# Interface replacements in an antibody Fv designed against a YCII-related domain

Target, from a YCII-related domain-containing protein: MFVLELSYTAPLEAVDALLPDHVAWLDGLYEQGVFLASGRKEPREGGVILAVAGDRARIEEITAGDPFVRAGVCAYRVTEFVATKTAPGLERYRETLG

Starting Fv: VH: QVQLQQSRAELARPGASVKMSCKASGYDLFDYLIQWVKQRPGQALEWIGYILAIKGLIKNNQKFKDKATLTADKSSSTAYMQLSSLTSDDSAVYYCARAYQFGIYWGQGTTLTVSS VL: DIVLTQSPAILSVTPGDSVSLSCRASQSVRSFLHWYQQRSHESPRLLITYANPALSGIPSRFSGNGSGTDFTLNINSVETEDFGMYFCQQISSDVITFGGGTKLEIK

Structure prediction before any mutation:
């Protein structure tokens, strides 16, 4: 499982101009079952995405396709973790240490 | 390696206009946020504005509102800055820049000399 | 416009010294601040960004801290290649601004 931490590198007005394109990109990855959840950081300095499918190389390829990254208004940090515990109802995402 | 290449040094007279270019190879500059920066000799960097041409978004520093016009051409992957009504205060090096995932690409700068 | 005030204007040091450069904003820029190095006759070089901890080719002796209005660039054990100008930049508002710069020079 991956945490995709998105940080803005441009003024919010430029980010907001691209927000609809970014949301469309998110929707596509939700449909493919790659993303589980996402949201805006507080304070508004970026966002966080939980990815539940793919390997690191695939996830890095996916983030390079984000309209925010393509325009140069954000950068990603990708952290991989093994989700050994989940909330009730999310057991299908539970992983085991190898 | 993808880099920003800026047009050659310009020599102009007071009251004239000049148009500088910033070109990328290997990608479409029209899709990127491009900022323009002025630096007079021995002085600080001064932000002129940015353009995100695919979204029609242009922002100028108020100081440069009537001085600098930012445009971009998709077919040539080139961003432009036009400076009008030149004075000696416009003599400077002008940079274009864009951010990417691991840093910022800067052009090499275009030197403008305005002399009577 | 957000004014960035850098201090000191000039900092004279011997190679091996550790130094701190200050950038103060006229209002909160949160974490939307960058630090640049510019050597003589070169384009600026990004040293510190809030957004990208994996900046390519930046020596570990450079570090930044602060948030809101007060920011510091630290250089641990200054090397001869570090002499030059240092600028801060904010991108918090729709009008981007730079600080006046700090010249780091050999004593």
């Amino acid at each position: 499982m991956f945490v995709l931490e998105l940080s803005y590198t441009a003024p919010l007005e430029a980010v907001d101009a691209l927000l609809p394109d970014h949301v469309a990109w998110l929707d596509g990855l939700y449909e493919q079952g790659v993303f589980l959840a996402s949201g805006r950081k507080e304070p508004r300095e970026g966002g966080v995405i939980l990815a539940v499918a793919g390997d690191r190389a695939r996830i890095e390829e996916i983030t390079a396709g984000d309209p925010f990254v393509r325009a140069g208004v954000c950068a990603y940090r990708v952290t991989e973790f093994v989700a050994t515990k989940t909330a009730p109802g999310l057991e299908r995402y539970r992983e085991t240490l190898g | 390696q993808v880099q920003l290449q800026q047009s050659r040094a310009e020599l102009a007279r007071p009251g004239a206009s000049v148009k500088m270019s910033c070109k990328a190879s290997g990608y479409d500059l029209f899709d990127y946020l491009i900022q323009w920066v002025k630096q007079r000799p021995g002085q600080a960097l001064e932000w002129i504005g940015y353009i995100l041409a695919i979204k029609g978004l242009i922002k100028n520093n108020q100081k440069f509102k009537d001085k600098a016009t930012l445009t971009a051409d998709k077919s040539s992957s080139t961003a432009y800055m036009q400076l009008s009504s030149l004075t000696s205060d416009d003599s400077a090096v002008y940079y274009c820049a864009r951010a990417y995932q691991f840093g910022i690409y800067w052009g090499q700068g275009t030197t403008l000399t305005v002399s009577s | 416009d957000i004014v960035l005030t850098q201090s000191p204007a000039i900092l004279s040091v011997t190679p091996g010294d550790s130094v701190s450069l200050s950038c103060r904003a006229s209002q909160s820029v949160r974490s939307f601040l960058h630090w640049y190095q510019q050597r003589s006759h070169e384009s600026p070089r990004l040293l510190i960004t809030y957004a990208n901890p994996a900046l390519s080719g930046i020596p570990s002796r450079f570090s930044g801290n602060g948030s809101g209005t007060d920011f510091t660039l630290n250089i641990n054990s200054v090397e001869t290649e570090d002499f030059g100008m240092y600028f801060c930049q904010q991108i918090s508002s729709d009008v981007i601004t730079f600080g006046g710069g700090t010249k780091l020079e050999i004593k």

In the starting model, VH lay against two helical stretches of the target, around E13 to D21 and around R70, while VL met the segment from Y8 to P11 and nearby E45. Numbering is sequential along each chain rather than by an antibody scheme. All structures and outcomes below are computed predictions, plausible but unverified by measurement.

## VH L52V + VL I91E

The predicted consequence of this pair was greatly weakened binding relative to the starting design, which remained the incumbent. VH L52 had rested against target L18, and VL I91 against target T9 and A10. The variant could not be placed reliably. Shortening one hydrophobic side chain and charging another may both have been costly.

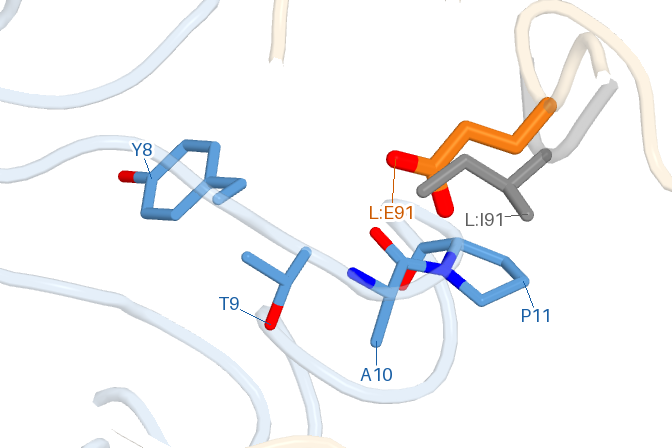
VL I91E near target T9 and A10, with the old side chain gray, the new one orange and target residues blue. In every panel, a dashed line is a polar contact in that particular model; the text follows the consensus of the predictions, so the two can differ.

## VH A99L + VL F32K

Following these replacements, predicted binding was reduced, and neither was kept. VH L99 still touched target G72, while VL K32 retained target E45 but lost the phenyl ring's contact with target Y8. VH Q101 gained contact with target V69 but lost its hydrogen bond to the target Y76 backbone, suggesting that CDR-H3 had shifted.

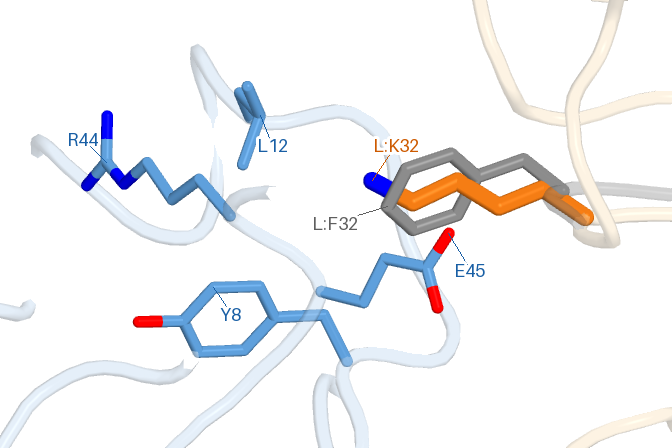
VL F32K beside target Y8, L12, R44 and E45.

## VH L33P + VL S31N + VL I96R

This combination was predicted to be highly detrimental to binding and was discarded. No dependable complex emerged. VH L33 had formed a backbone hydrogen bond with target A71, which proline, lacking an amide hydrogen, could disrupt. VL I96R put a charge where isoleucine had met target P11, whereas VL S31 had only grazed target E45.

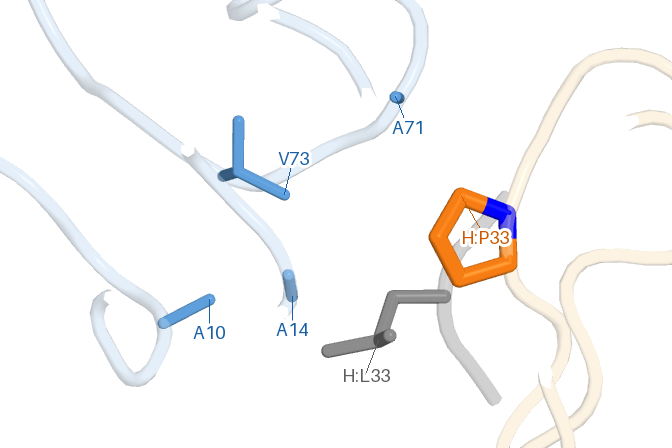
VH L33P among target A10, A14, A71 and V73.

## VH F102W + VL F32R

Introduced into the binder, this pair improved predicted affinity and gave the new incumbent. VH F102 had made no persistent contact, but the larger tryptophan reached target S7, A75 and Y76 and hydrogen-bonded to the Y76 backbone. VL R32 exchanged aromatic packing for a hydrogen bond to the target A10 backbone, and VH Y100 and Q101 gained contact with target V69. Either replacement could have contributed.

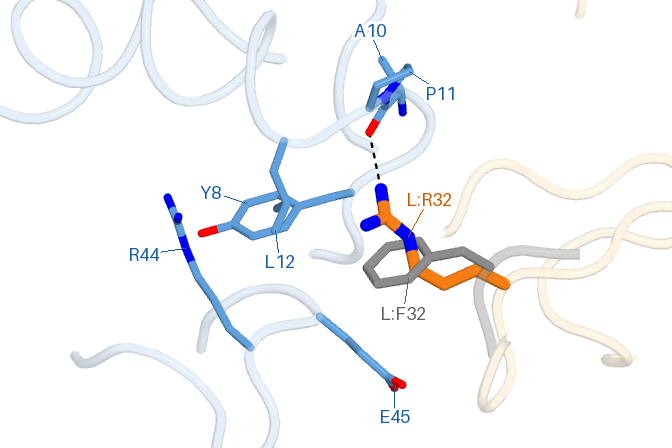
VL F32R near target Y8, A10 and E45.

## VH K55I + VL R32W

Applied to the incumbent, these replacements disfavored modelled binding and were dropped. VH I55 preserved packing against target A17 and L18 but could not replace lysine's salt bridge to target D21. VL W32 lay against target L12 and E45 without the bond to A10. A new salt bridge between VH D31 and target R70 apparently did not compensate.

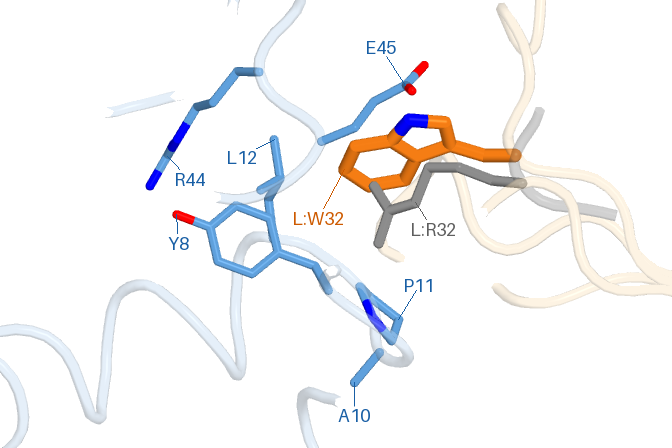
VL R32W near target A10, L12 and E45.

## VL R32Y + VL Y50Q

Placed in the incumbent, this pair shifted predicted binding unfavorably and was not retained. VL Y50 had covered target S7 and Y8 and hydrogen-bonded to the Y8 backbone; glutamine made no lasting contact. VL Y32 touched target Y8 and E45 instead of bonding to A10, and VH W102 lost target S7. A looser hold on this strand plausibly explained the decline.

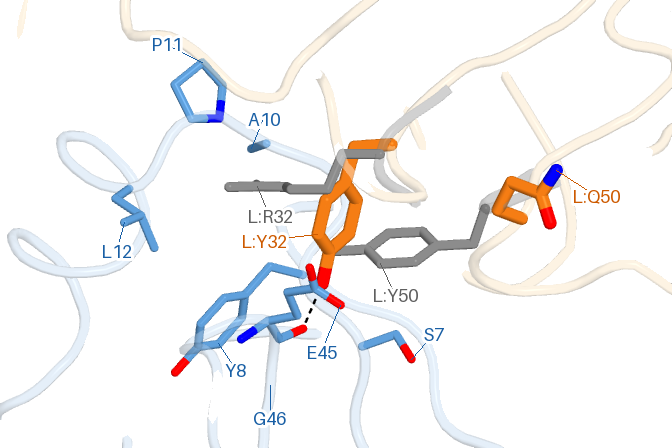
VL R32Y + VL Y50Q beside target S7, Y8, A10 and E45.

## VH D31M + VH L57K + VH W102V

The computed consequence was severely weakened binding, and the incumbent stood. The variant had no reliable bound position. Valine lacks both the reach and the side-chain hydrogen-bond donor that VH W102 had offered near target Y76, and VH L57K introduced charge where leucine had covered target E13 and A14. VH D31 had been only marginally in contact.

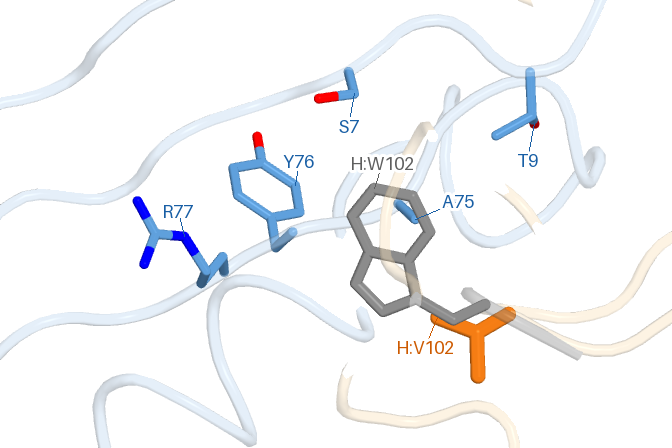
VH W102V beside target S7, A75 and Y76.

## VH Y100R + VL Y50A + VL N52Y

Following these replacements, modelled binding was reduced, so they were set aside. VL Y52 gained a hydrogen bond to target S7 and packing against S7 and R77. However, VL A50 scarcely reached target Y8, and VH R100 lost target V69. The new tyrosine apparently could not offset these losses.

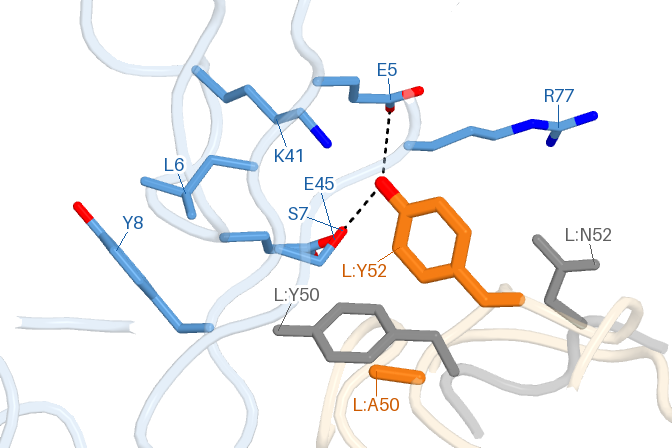
VL N52Y + VL Y50A near target S7, Y8 and R77.

## VL R32S + VL I96T

This pair was predicted to be roughly neutral for binding, leaving the incumbent in place. Both smaller side chains disengaged, VL S32 from the target A10 backbone and VL T96 from target P11. Meanwhile, VH D31 formed a salt bridge with target R70, and VH R98 bonded to that residue's backbone. The lost contacts may have been minor, or balanced by these gains.

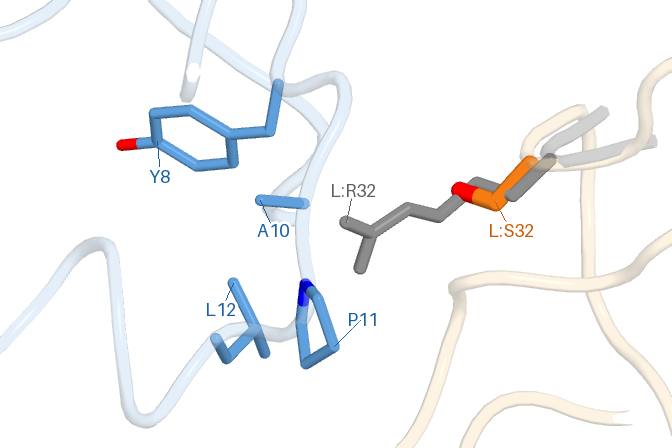
VL R32S near target Y8, A10, P11 and L12.

## VH L57H + VH K59Y + VL D94M

Introduced together, these replacements compromised predicted affinity and were rejected. All three positions had adjoined target E13. VL M94 replaced a nearby like charge with packing, but VH Y59 forfeited the salt bridge, and VH H57 touched target A17 instead of E13 and A14. Relief of repulsion seemingly counted for less than the lost charge pair and packing.

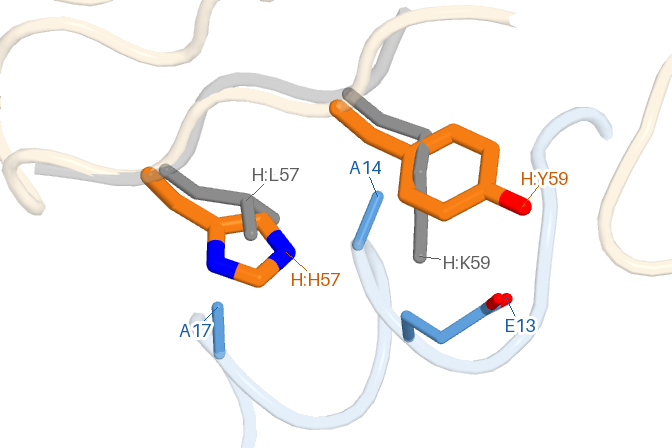
VH L57H + VH K59Y beside target E13, A14 and A17.

## VH Y100F + VL R32L

Applied to the incumbent, this pair was essentially binding-neutral in the model and was not adopted. VH F100 kept the contact with target V69, suggesting that the hydroxyl was dispensable. VL L32 leaned on target E45 and gave up the hydrogen bond to A10, again without evident net cost.

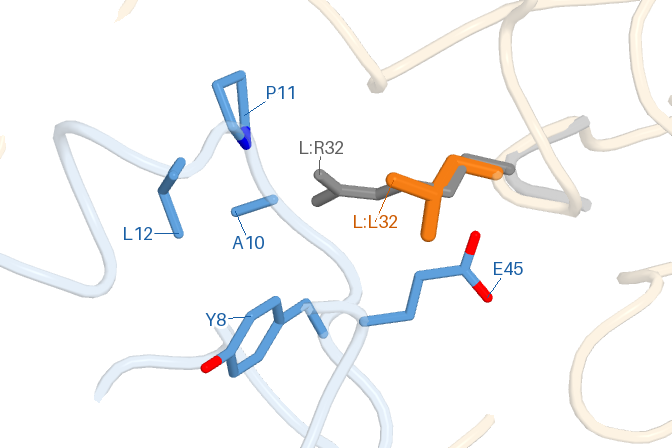
VL R32L near target A10, L12 and E45.

## VH A99N + VL P53R

Placed in the incumbent, these replacements shifted predicted binding favorably and were carried forward. VH N99 kept alanine's contact with target G72 and added hydrogen bonds to the backbones of target T9 and G72, bridging two loops. VL R53 approached the like-charged target R77, while VH Y100 and Q101 lost contacts. The amide bridge was the more obvious explanation, although it was not tested alone.

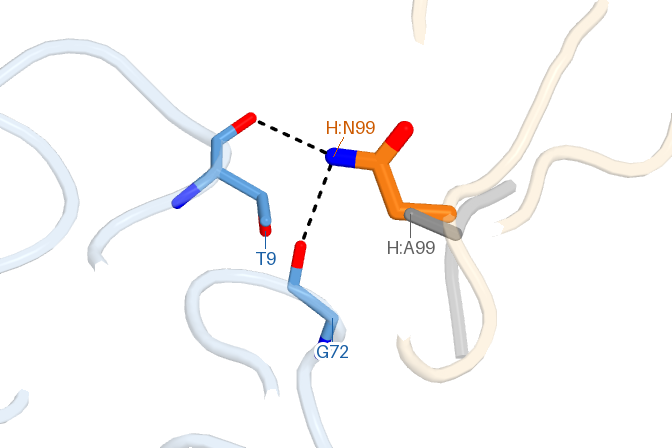
VH A99N with target T9 and G72.

## VH D31E + VH Y32Q + VL R30N

The predicted consequence was strengthened binding, and this variant became the incumbent. VH E31, one methylene longer than aspartate, formed a salt bridge with target R70, which VH Q32 now only brushed. VL N30 relinquished target P43, VL D94 gained packing against target E13, and VH W102 lost its contacts with target Y76. The new charge pair may have outweighed the losses, but the three contributions were not separated.

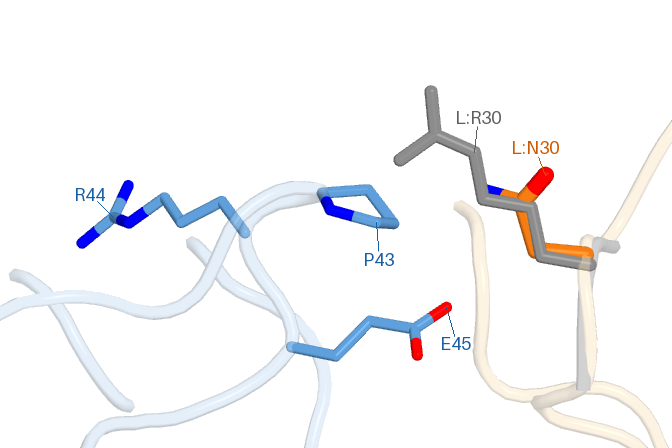
VL R30N near target P43, R44 and E45.

## VH L33N + VL S31E

Following this pair, computed binding was reduced, and the incumbent was retained. VH N33 kept the backbone bond to target A71 and contact with V73, but lost leucine's packing against target A14. The VH E31 salt bridge and both VH N99 bonds to the target backbone also disappeared, although other hydrogen bonds formed. VL E31 remained peripheral, but placed an acid near target E45.

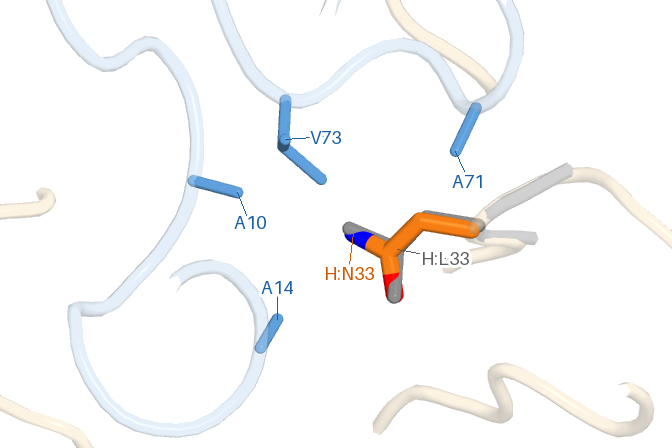
VH L33N among target A10, A14, A71 and V73.

## VL N30Q + VL R32A

These replacements were predicted to be about neutral for binding and were not kept. VL Q30 reached target P43, whereas VL A32 lost the bond to target A10 and most contact with E45. VH Q101 and W102 regained hydrogen bonds to the target Y76 backbone, possibly in compensation.

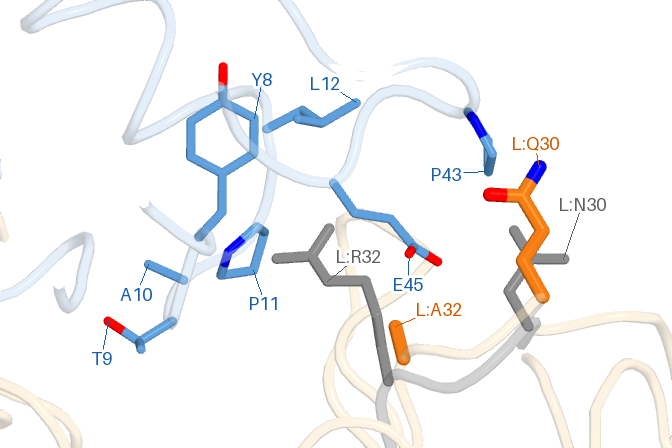
VL R32A + VL N30Q near target A10, P43 and E45.

## The resulting design

The best design overall carried VH D31E + Y32Q + A99N + F102W and VL R30N + F32R + P53R. Its predicted binding was far better than that of the starting Fv, and its interface was modelled with confidence.

Final Fv: VH: QVQLQQSRAELARPGASVKMSCKASGYDLFEQLIQWVKQRPGQALEWIGYILAIKGLIKNNQKFKDKATLTADKSSSTAYMQLSSLTSDDSAVYYCARNYQWGIYWGQGTTLTVSS VL: DIVLTQSPAILSVTPGDSVSLSCRASQSVNSRLHWYQQRSHESPRLLITYANRALSGIPSRFSGNGSGTDFTLNINSVETEDFGMYFCQQISSDVITFGGGTKLEIK

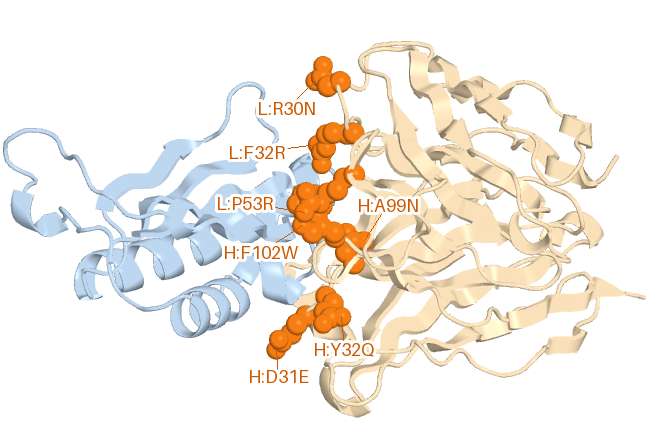
The final complex, with the target pale blue, the binder pale orange and side chains differing from the start as orange spheres.

## What the predictions favored

Along the target's helices, the predictions favored complementary charges around hydrophobic packing. VH K59, K55 and E31 paired with target E13, D21 and R70, respectively. VH L33, Y50, L52 and L57 and VL I91 supplied nonpolar surface against target A10, P11, A14, L18 and V73. Near the strands and loops, the preferred side chains combined packing with hydrogen-bonding capacity: tyrosine at VL 50, asparagine at VH 99 and tryptophan at VH 102. VL 32 appeared permissive, since serine, leucine and alanine each replaced arginine in neutral variants.

The predictions argued against removing VH K55 or K59, shrinking VL Y50 or VH W102, placing proline or asparagine at VH 33, and charging VH 57, VL 91 or VL 96. Because every variant combined replacements, these preferences for individual positions remain inferences.